# Pairing a minibinder with an exposed β-sheet

An exposed β-strand offers backbone hydrogen bonds, but water already satisfies them, so a binder must also fit the side chains around it. On this target, a cyclic nucleotide-binding domain-containing protein from Candidatus Saccharibacteria, that means covering a hydrophobic patch bordered by charged residues.

Target sequence: MTNTTINKEVSVTRLGFKKNMTVYPQQVEFDGSTINFIDAGISCIVRSGERIAQIFTLTDGRSEFRLRSDNNGGAWTLLSISA

Starting minibinder, 94 residues: PRRYLGRAEVELTFPDGEIVVLPIEEYEDEDEDGRDVLINHVPVPADSPRAIEAAEELFGIFTALLPDAIRATERVEPDDEPGHVRFVLTFVLR

The binder's first strand pairs with target Ser43, Ile45 and Arg47, while its first helix lies across target Ile42, Cys44, Val46 and Ile55. Every structure and binding effect described here is computed, not measured. Each candidate is made from the current lead, initially the starting design, and compared with it. Residues belong to the binder unless marked as the target's.

## 1. Glu57Tyr

Glu57, on the helix, rests against target Ile42, hydrogen-bonds to target Thr57 and forms a salt bridge with target Arg66. The binder with Glu57Tyr is predicted to be comparable to the current lead, which stays. Tyrosine keeps the packing but loses the polar bonds, a cost perhaps offset by removing a negative charge near target Glu64.

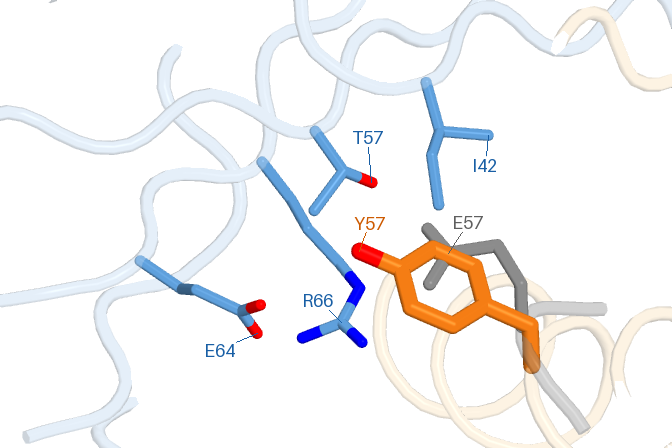
Glu57Tyr, with the old side chain gray, the new one orange, and target Ile42, Thr57, Glu64 and Arg66 blue. The close-ups each come from a single predicted structure, whose polar contacts are dashed; only those that persist from model to model count as bonds in the text.

## 2. Phe14Val and Ile61Phe

Strand residue Phe14 touches target Ile42, and helix residue Ile61 sits on target Cys44 and Ile55. Computed binding for this pair is far weaker. No reliable bound arrangement emerges. Lost strand packing or crowding under the helix could be responsible.

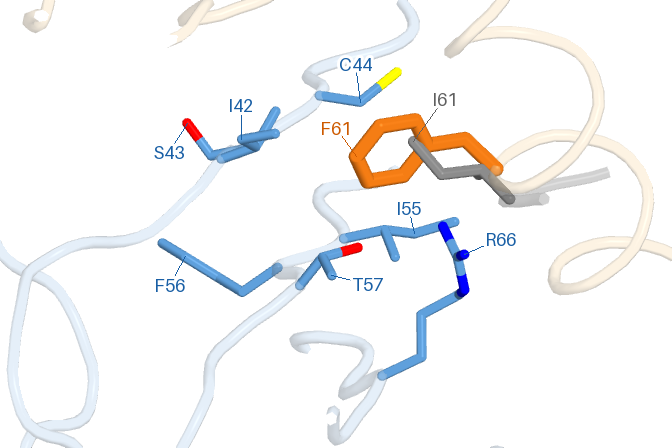
Ile61Phe among target Ile42, Cys44, Ile55 and Thr57.

## 3. Glu9Tyr

Glu9 pairs through its backbone with target Arg47. Introducing Glu9Tyr decreases predicted affinity. The backbone bond survives, so the contacts offer no explanation, though longer-range attraction to the arginine may be lost.

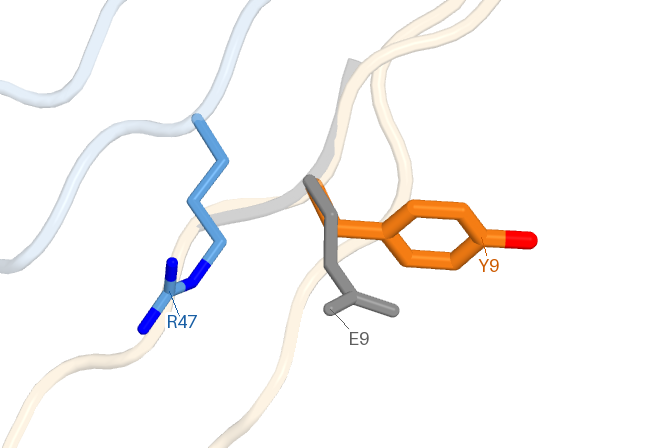
Glu9Tyr beside target Arg47.

## 4. Pro15Leu and Glu57Asp

Loop residue Pro15 lies against target Gly41, while Glu57 reaches target Thr57 and Arg66. The binder with both mutations is predicted to be far weaker than the current lead. It cannot be placed with confidence, so a loosened loop and an acid with too little reach remain only possibilities.

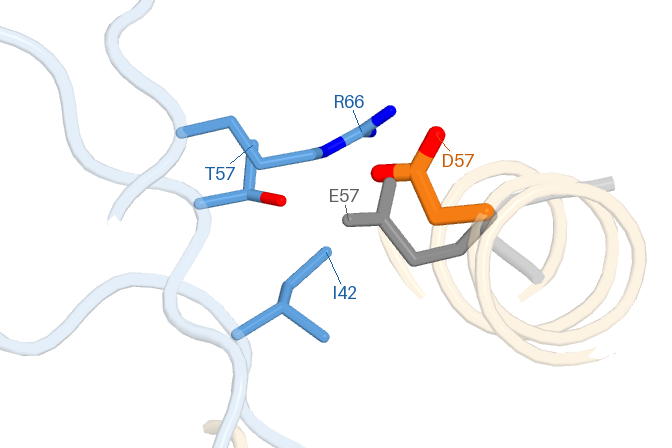
Glu57Asp with target Ile42, Thr57 and Arg66.

## 5. Ala64Gln

Ala64 points from the helix onto target Leu79. For Ala64Gln, computed binding is much weaker. Glutamine keeps that contact and adds target Ser80, but its long polar side chain probably fits poorly where a methyl group sufficed.

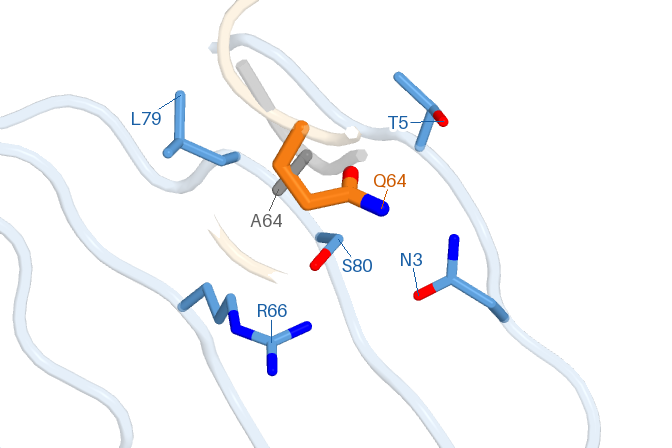
Ala64Gln near target Arg66, Leu79 and Ser80.

## 6. Glu57Gly

This mutation removes the side chain that engages target Ile42, Thr57 and Arg66. Introducing it lowers predicted affinity. Glycine makes no persistent contact. Unlike tyrosine, it offers no replacement packing, and it may also destabilize the helix.

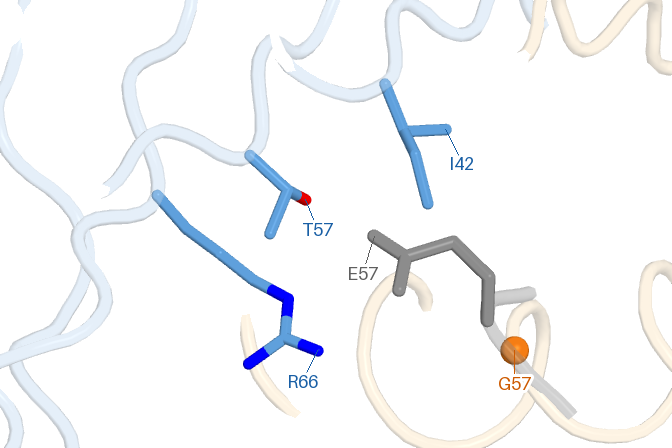
Glu57Gly opposite target Ile42, Thr57 and Arg66.

## 7. Leu65Phe

Leu65, on the helix, meets target Ile55. The binder with Leu65Phe is modelled as weaker than the current lead. The ring touches target Ala53 as well as Ile55, but may match this surface less well than a branched aliphatic chain.

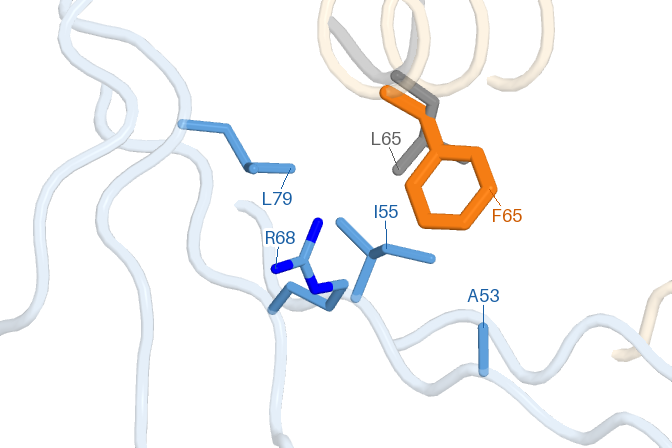
Leu65Phe with target Ala53, Ile55, Arg68 and Leu79.

## 8. Pro15Ser and Glu57Trp

Pro15 contacts target Gly41, and Glu57 bonds to target Thr57 and Arg66. Computed binding weakens with this pair. Serine gains a backbone hydrogen bond to target Gly41, tryptophan covers target Ile42, Thr57 and Glu64 without the polar bonds, and Leu12 leaves target Ile42. Either mutation could account for the decline.

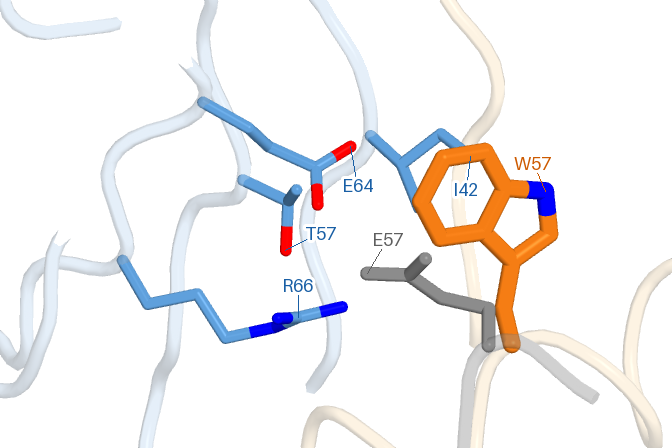
Glu57Trp with target Ile42, Thr57, Glu64 and Arg66.

## 9. Glu11Asp and Glu26Ser

Glu11 pairs with the backbone of target Ile45, and Glu26, on the second strand, grazes target Ser48. Introducing both mutations reduces predicted affinity. Asp11 keeps the pairing and adds a salt bridge to target Arg47, but Ser26 has no lasting contact and Phe62 loses target Val46. Those losses, or aspartate's poor strand propensity, may outweigh the bridge.

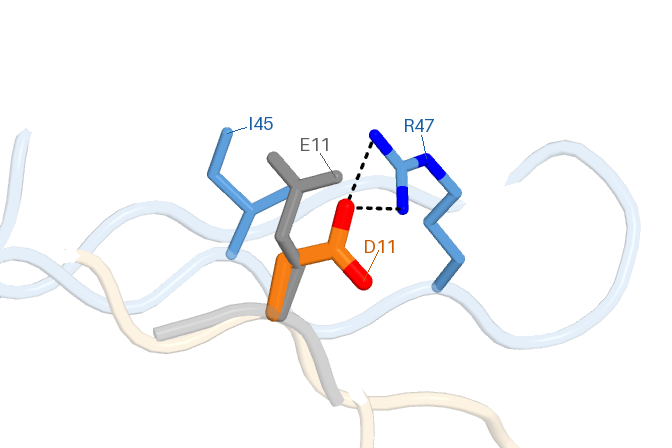
Glu11Asp beside target Ile45 and Arg47.

## 10. Glu11Thr and Ile61Val

In the current lead, still the starting design, Glu11 pairs with target Ile45 and Ile61 covers target Cys44 and Ile55. The binder with both mutations is predicted to be stronger and becomes the current lead. The contact partners are unchanged. Threonine may stabilize the strand, or valine may let the helix seat better, but their contributions cannot be separated.

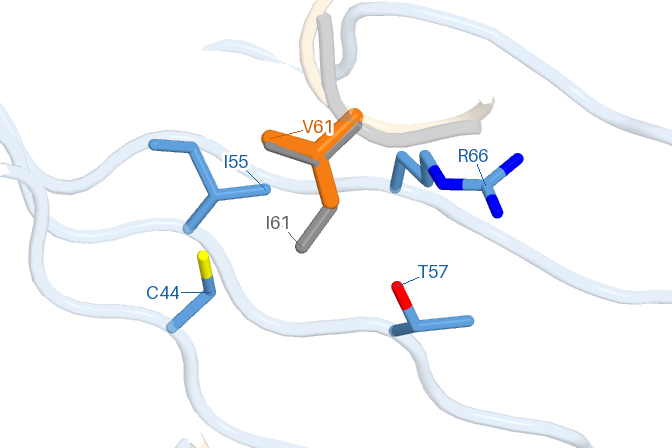
Ile61Val with target Cys44, Ile55, Thr57 and Arg66.

## 11. Ala8Leu and Thr13Trp

Along the first strand, Ala8 touches target Ser48 and Thr13 pairs with target Ser43. Computed binding for the two mutations is far weaker. Both contacts persist, and Ala64 now meets target Arg66. That does not explain the drop, although added bulk could strain the pairing.

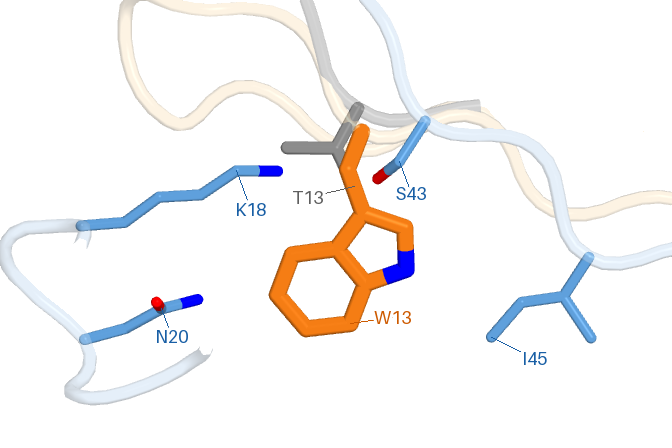
Thr13Trp near target Lys18, Asn20, Ser43 and Ile45.

## 12. Glu26Leu

Glu26 lies just within reach of target Ser48. Introducing Glu26Leu decreases predicted affinity. Leucine finds no stable partner, though Ala64 again meets target Arg66. This peripheral position probably suits a polar group better than an exposed hydrocarbon.

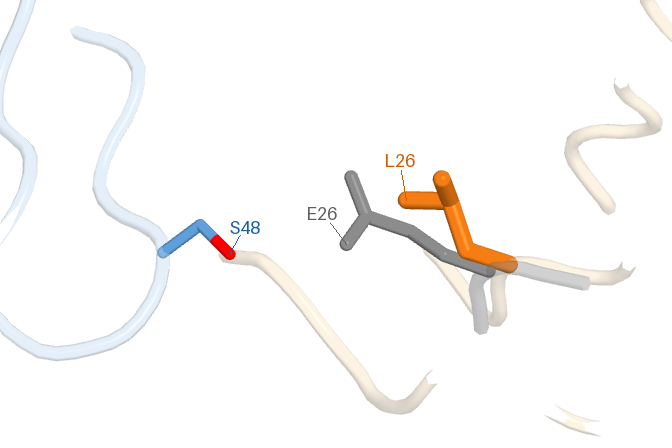
Glu26Leu near target Ser48.

## 13. Glu9Asp

Glu9 is the backbone partner of target Arg47. The binder with Glu9Asp is predicted to be weaker than the current lead. Both charge and pairing survive, so charge alone is insufficient. Taken with the tyrosine result, this suggests that glutamate combines charge with useful reach or strand compatibility.

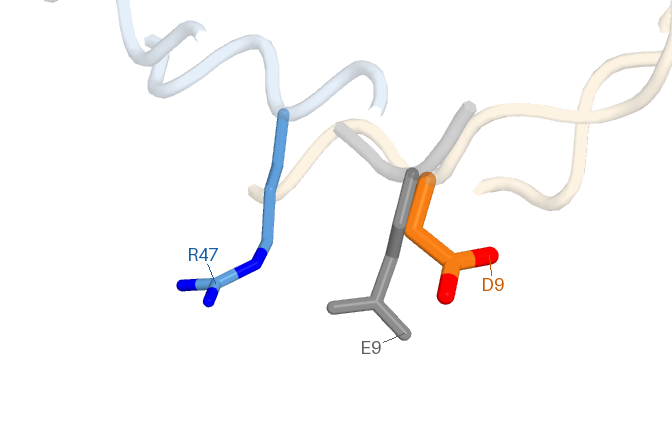
Glu9Asp beside target Arg47.

## 14. Leu65His

Leu65 makes a hydrophobic contact with target Ile55. For Leu65His, computed binding is far weaker. Histidine retains that neighbour and hydrogen-bonds to target Arg68, while Ala64 picks up target Arg66. As with phenylalanine, a ring may fit badly, here with the added cost of burying polar atoms.

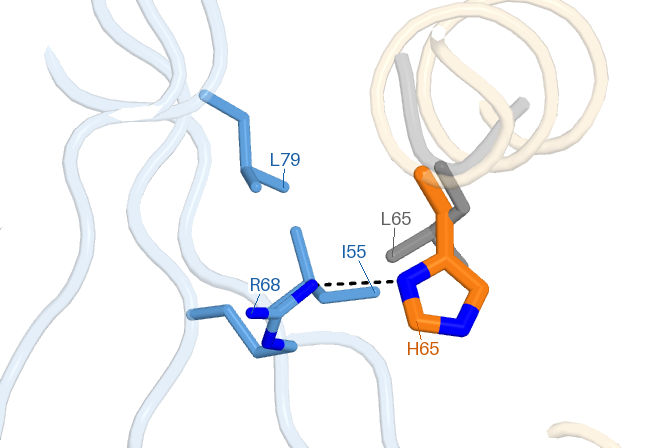
Leu65His with target Ile55, Arg68 and Leu79.

## 15. Val10Ala

Val10, on the first strand, presses against target Val46. Introducing Val10Ala increases predicted affinity, and this candidate becomes the current lead. Alanine only brushes target Cys44, Ile45 and Val46, and Leu12 loses target Ile42. The contacts do not explain the gain, but a smaller side chain may let strand and helix settle with less strain.

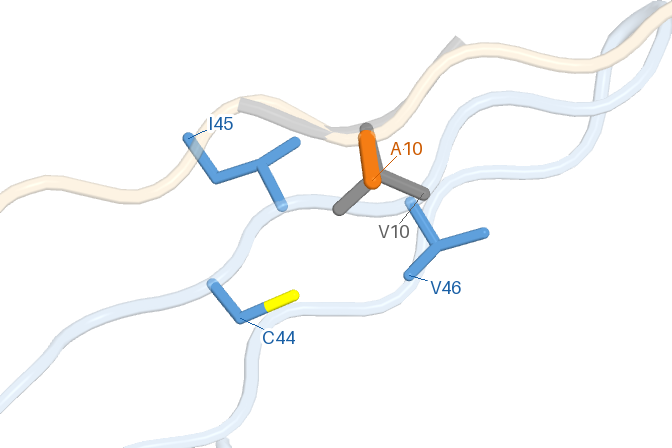
Val10Ala opposite target Cys44, Ile45 and Val46.

## 16. Val21Thr and Pro67Ala

Val21, on the second strand, has no regular target partner, while loop residue Pro67 rests on target Thr5. The binder with both mutations is predicted to match the current lead, which is retained. Thr21 stays uninvolved, Ala67 skims target Thr5 and Asn7, and Leu12 regains target Ile42. These positions appear tolerant, unless their effects cancel.

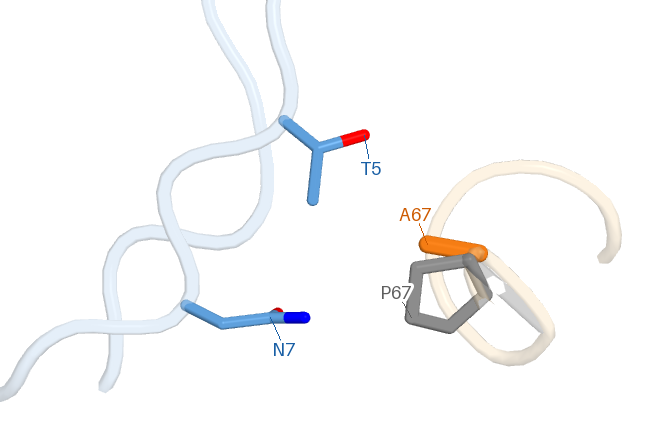
Pro67Ala near target Thr5 and Asn7.

## 17. Glu9Asp and Glu57Gln

Glu9 pairs with target Arg47, and Glu57 bonds to target Thr57 and Arg66. Computed binding is essentially unaltered, and neither mutation is kept. Asp9 preserves the pairing, while Gln57 leaves target Thr57 but touches target Ile42 and hydrogen-bonds to target Arg66. Since Glu9Asp alone was unfavorable earlier, either glutamine or the Ala10 background may compensate.

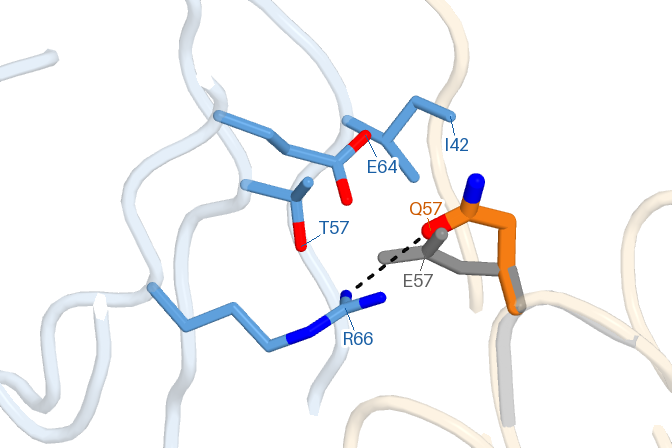
Glu57Gln with target Ile42, Thr57, Glu64 and Arg66.

## 18. Arg7Glu

Arg7, early in the first strand, makes glancing contact with target Ser48 and Gly49. Introducing Arg7Glu leaves predicted affinity about the same, so the current lead stands. Glutamate's contacts are equally slight, suggesting that charge matters little here.

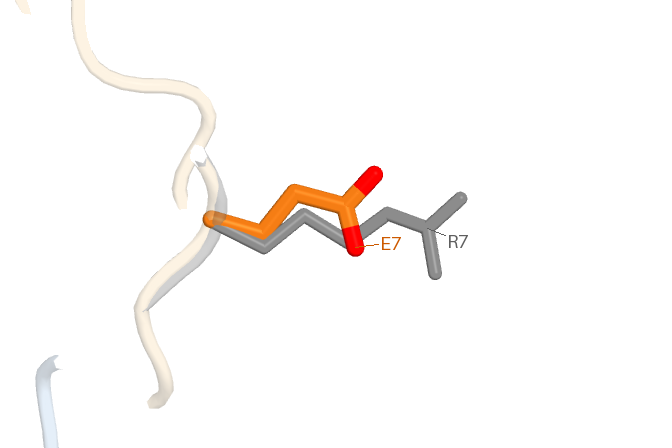
Arg7Glu, with no target residue close enough to be drawn.

## What the predictions favor

The best design is candidate 15, carrying Val10Ala, Glu11Thr and Ile61Val. It has a confidently modelled interface and is predicted to bind far better than the start.

Final sequence: PRRYLGRAEATLTFPDGEIVVLPIEEYEDEDEDGRDVLINHVPVPADSPRAIEAAEELFGVFTALLPDAIRATERVEPDDEPGHVRFVLTFVLR

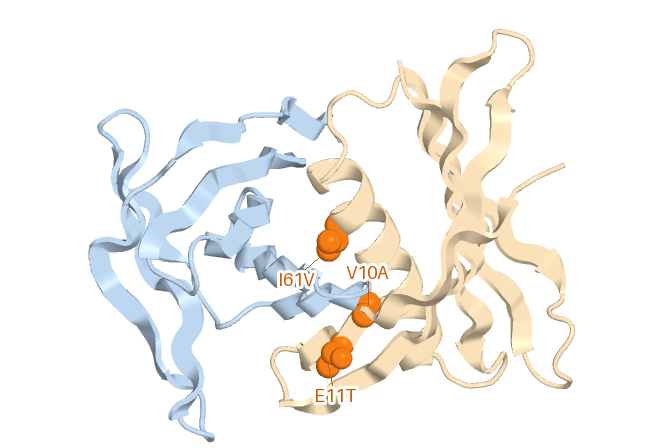
The final complex, with the target pale blue, the binder pale orange and the side chains that differ from the start as orange spheres.

The predictions favor a strand whose positions 9, 11 and 13 pair with target Arg47, Ile45 and Ser43. Glutamate is preferred at 9 and alanine at 10. The best design has Ala8, Thr11 and Thr13, with Leu12, Phe14 and Pro15 covering target Cys44, Ile42 and Gly41, although none of these was varied alone. Nearby, Glu26 hydrogen-bonds to target Ser48.

On the helix, they favor compact aliphatic side chains: Val61 (gained together with Thr11) and Leu65 over target Ile55, and Ala64 against target Leu79 and Arg66. Phe62 covers target Val46. Position 57 appears to need a side chain that reaches target Ile42, while its salt bridge is replaceable.

They argue against rings at 65, glutamine at 64, glycine at 57, leucine at 26 and combined bulk at 8 and 13. Several candidates gain a hydrogen bond or salt bridge yet lose predicted affinity, so an unstrained fit seems to matter more here than extra contacts.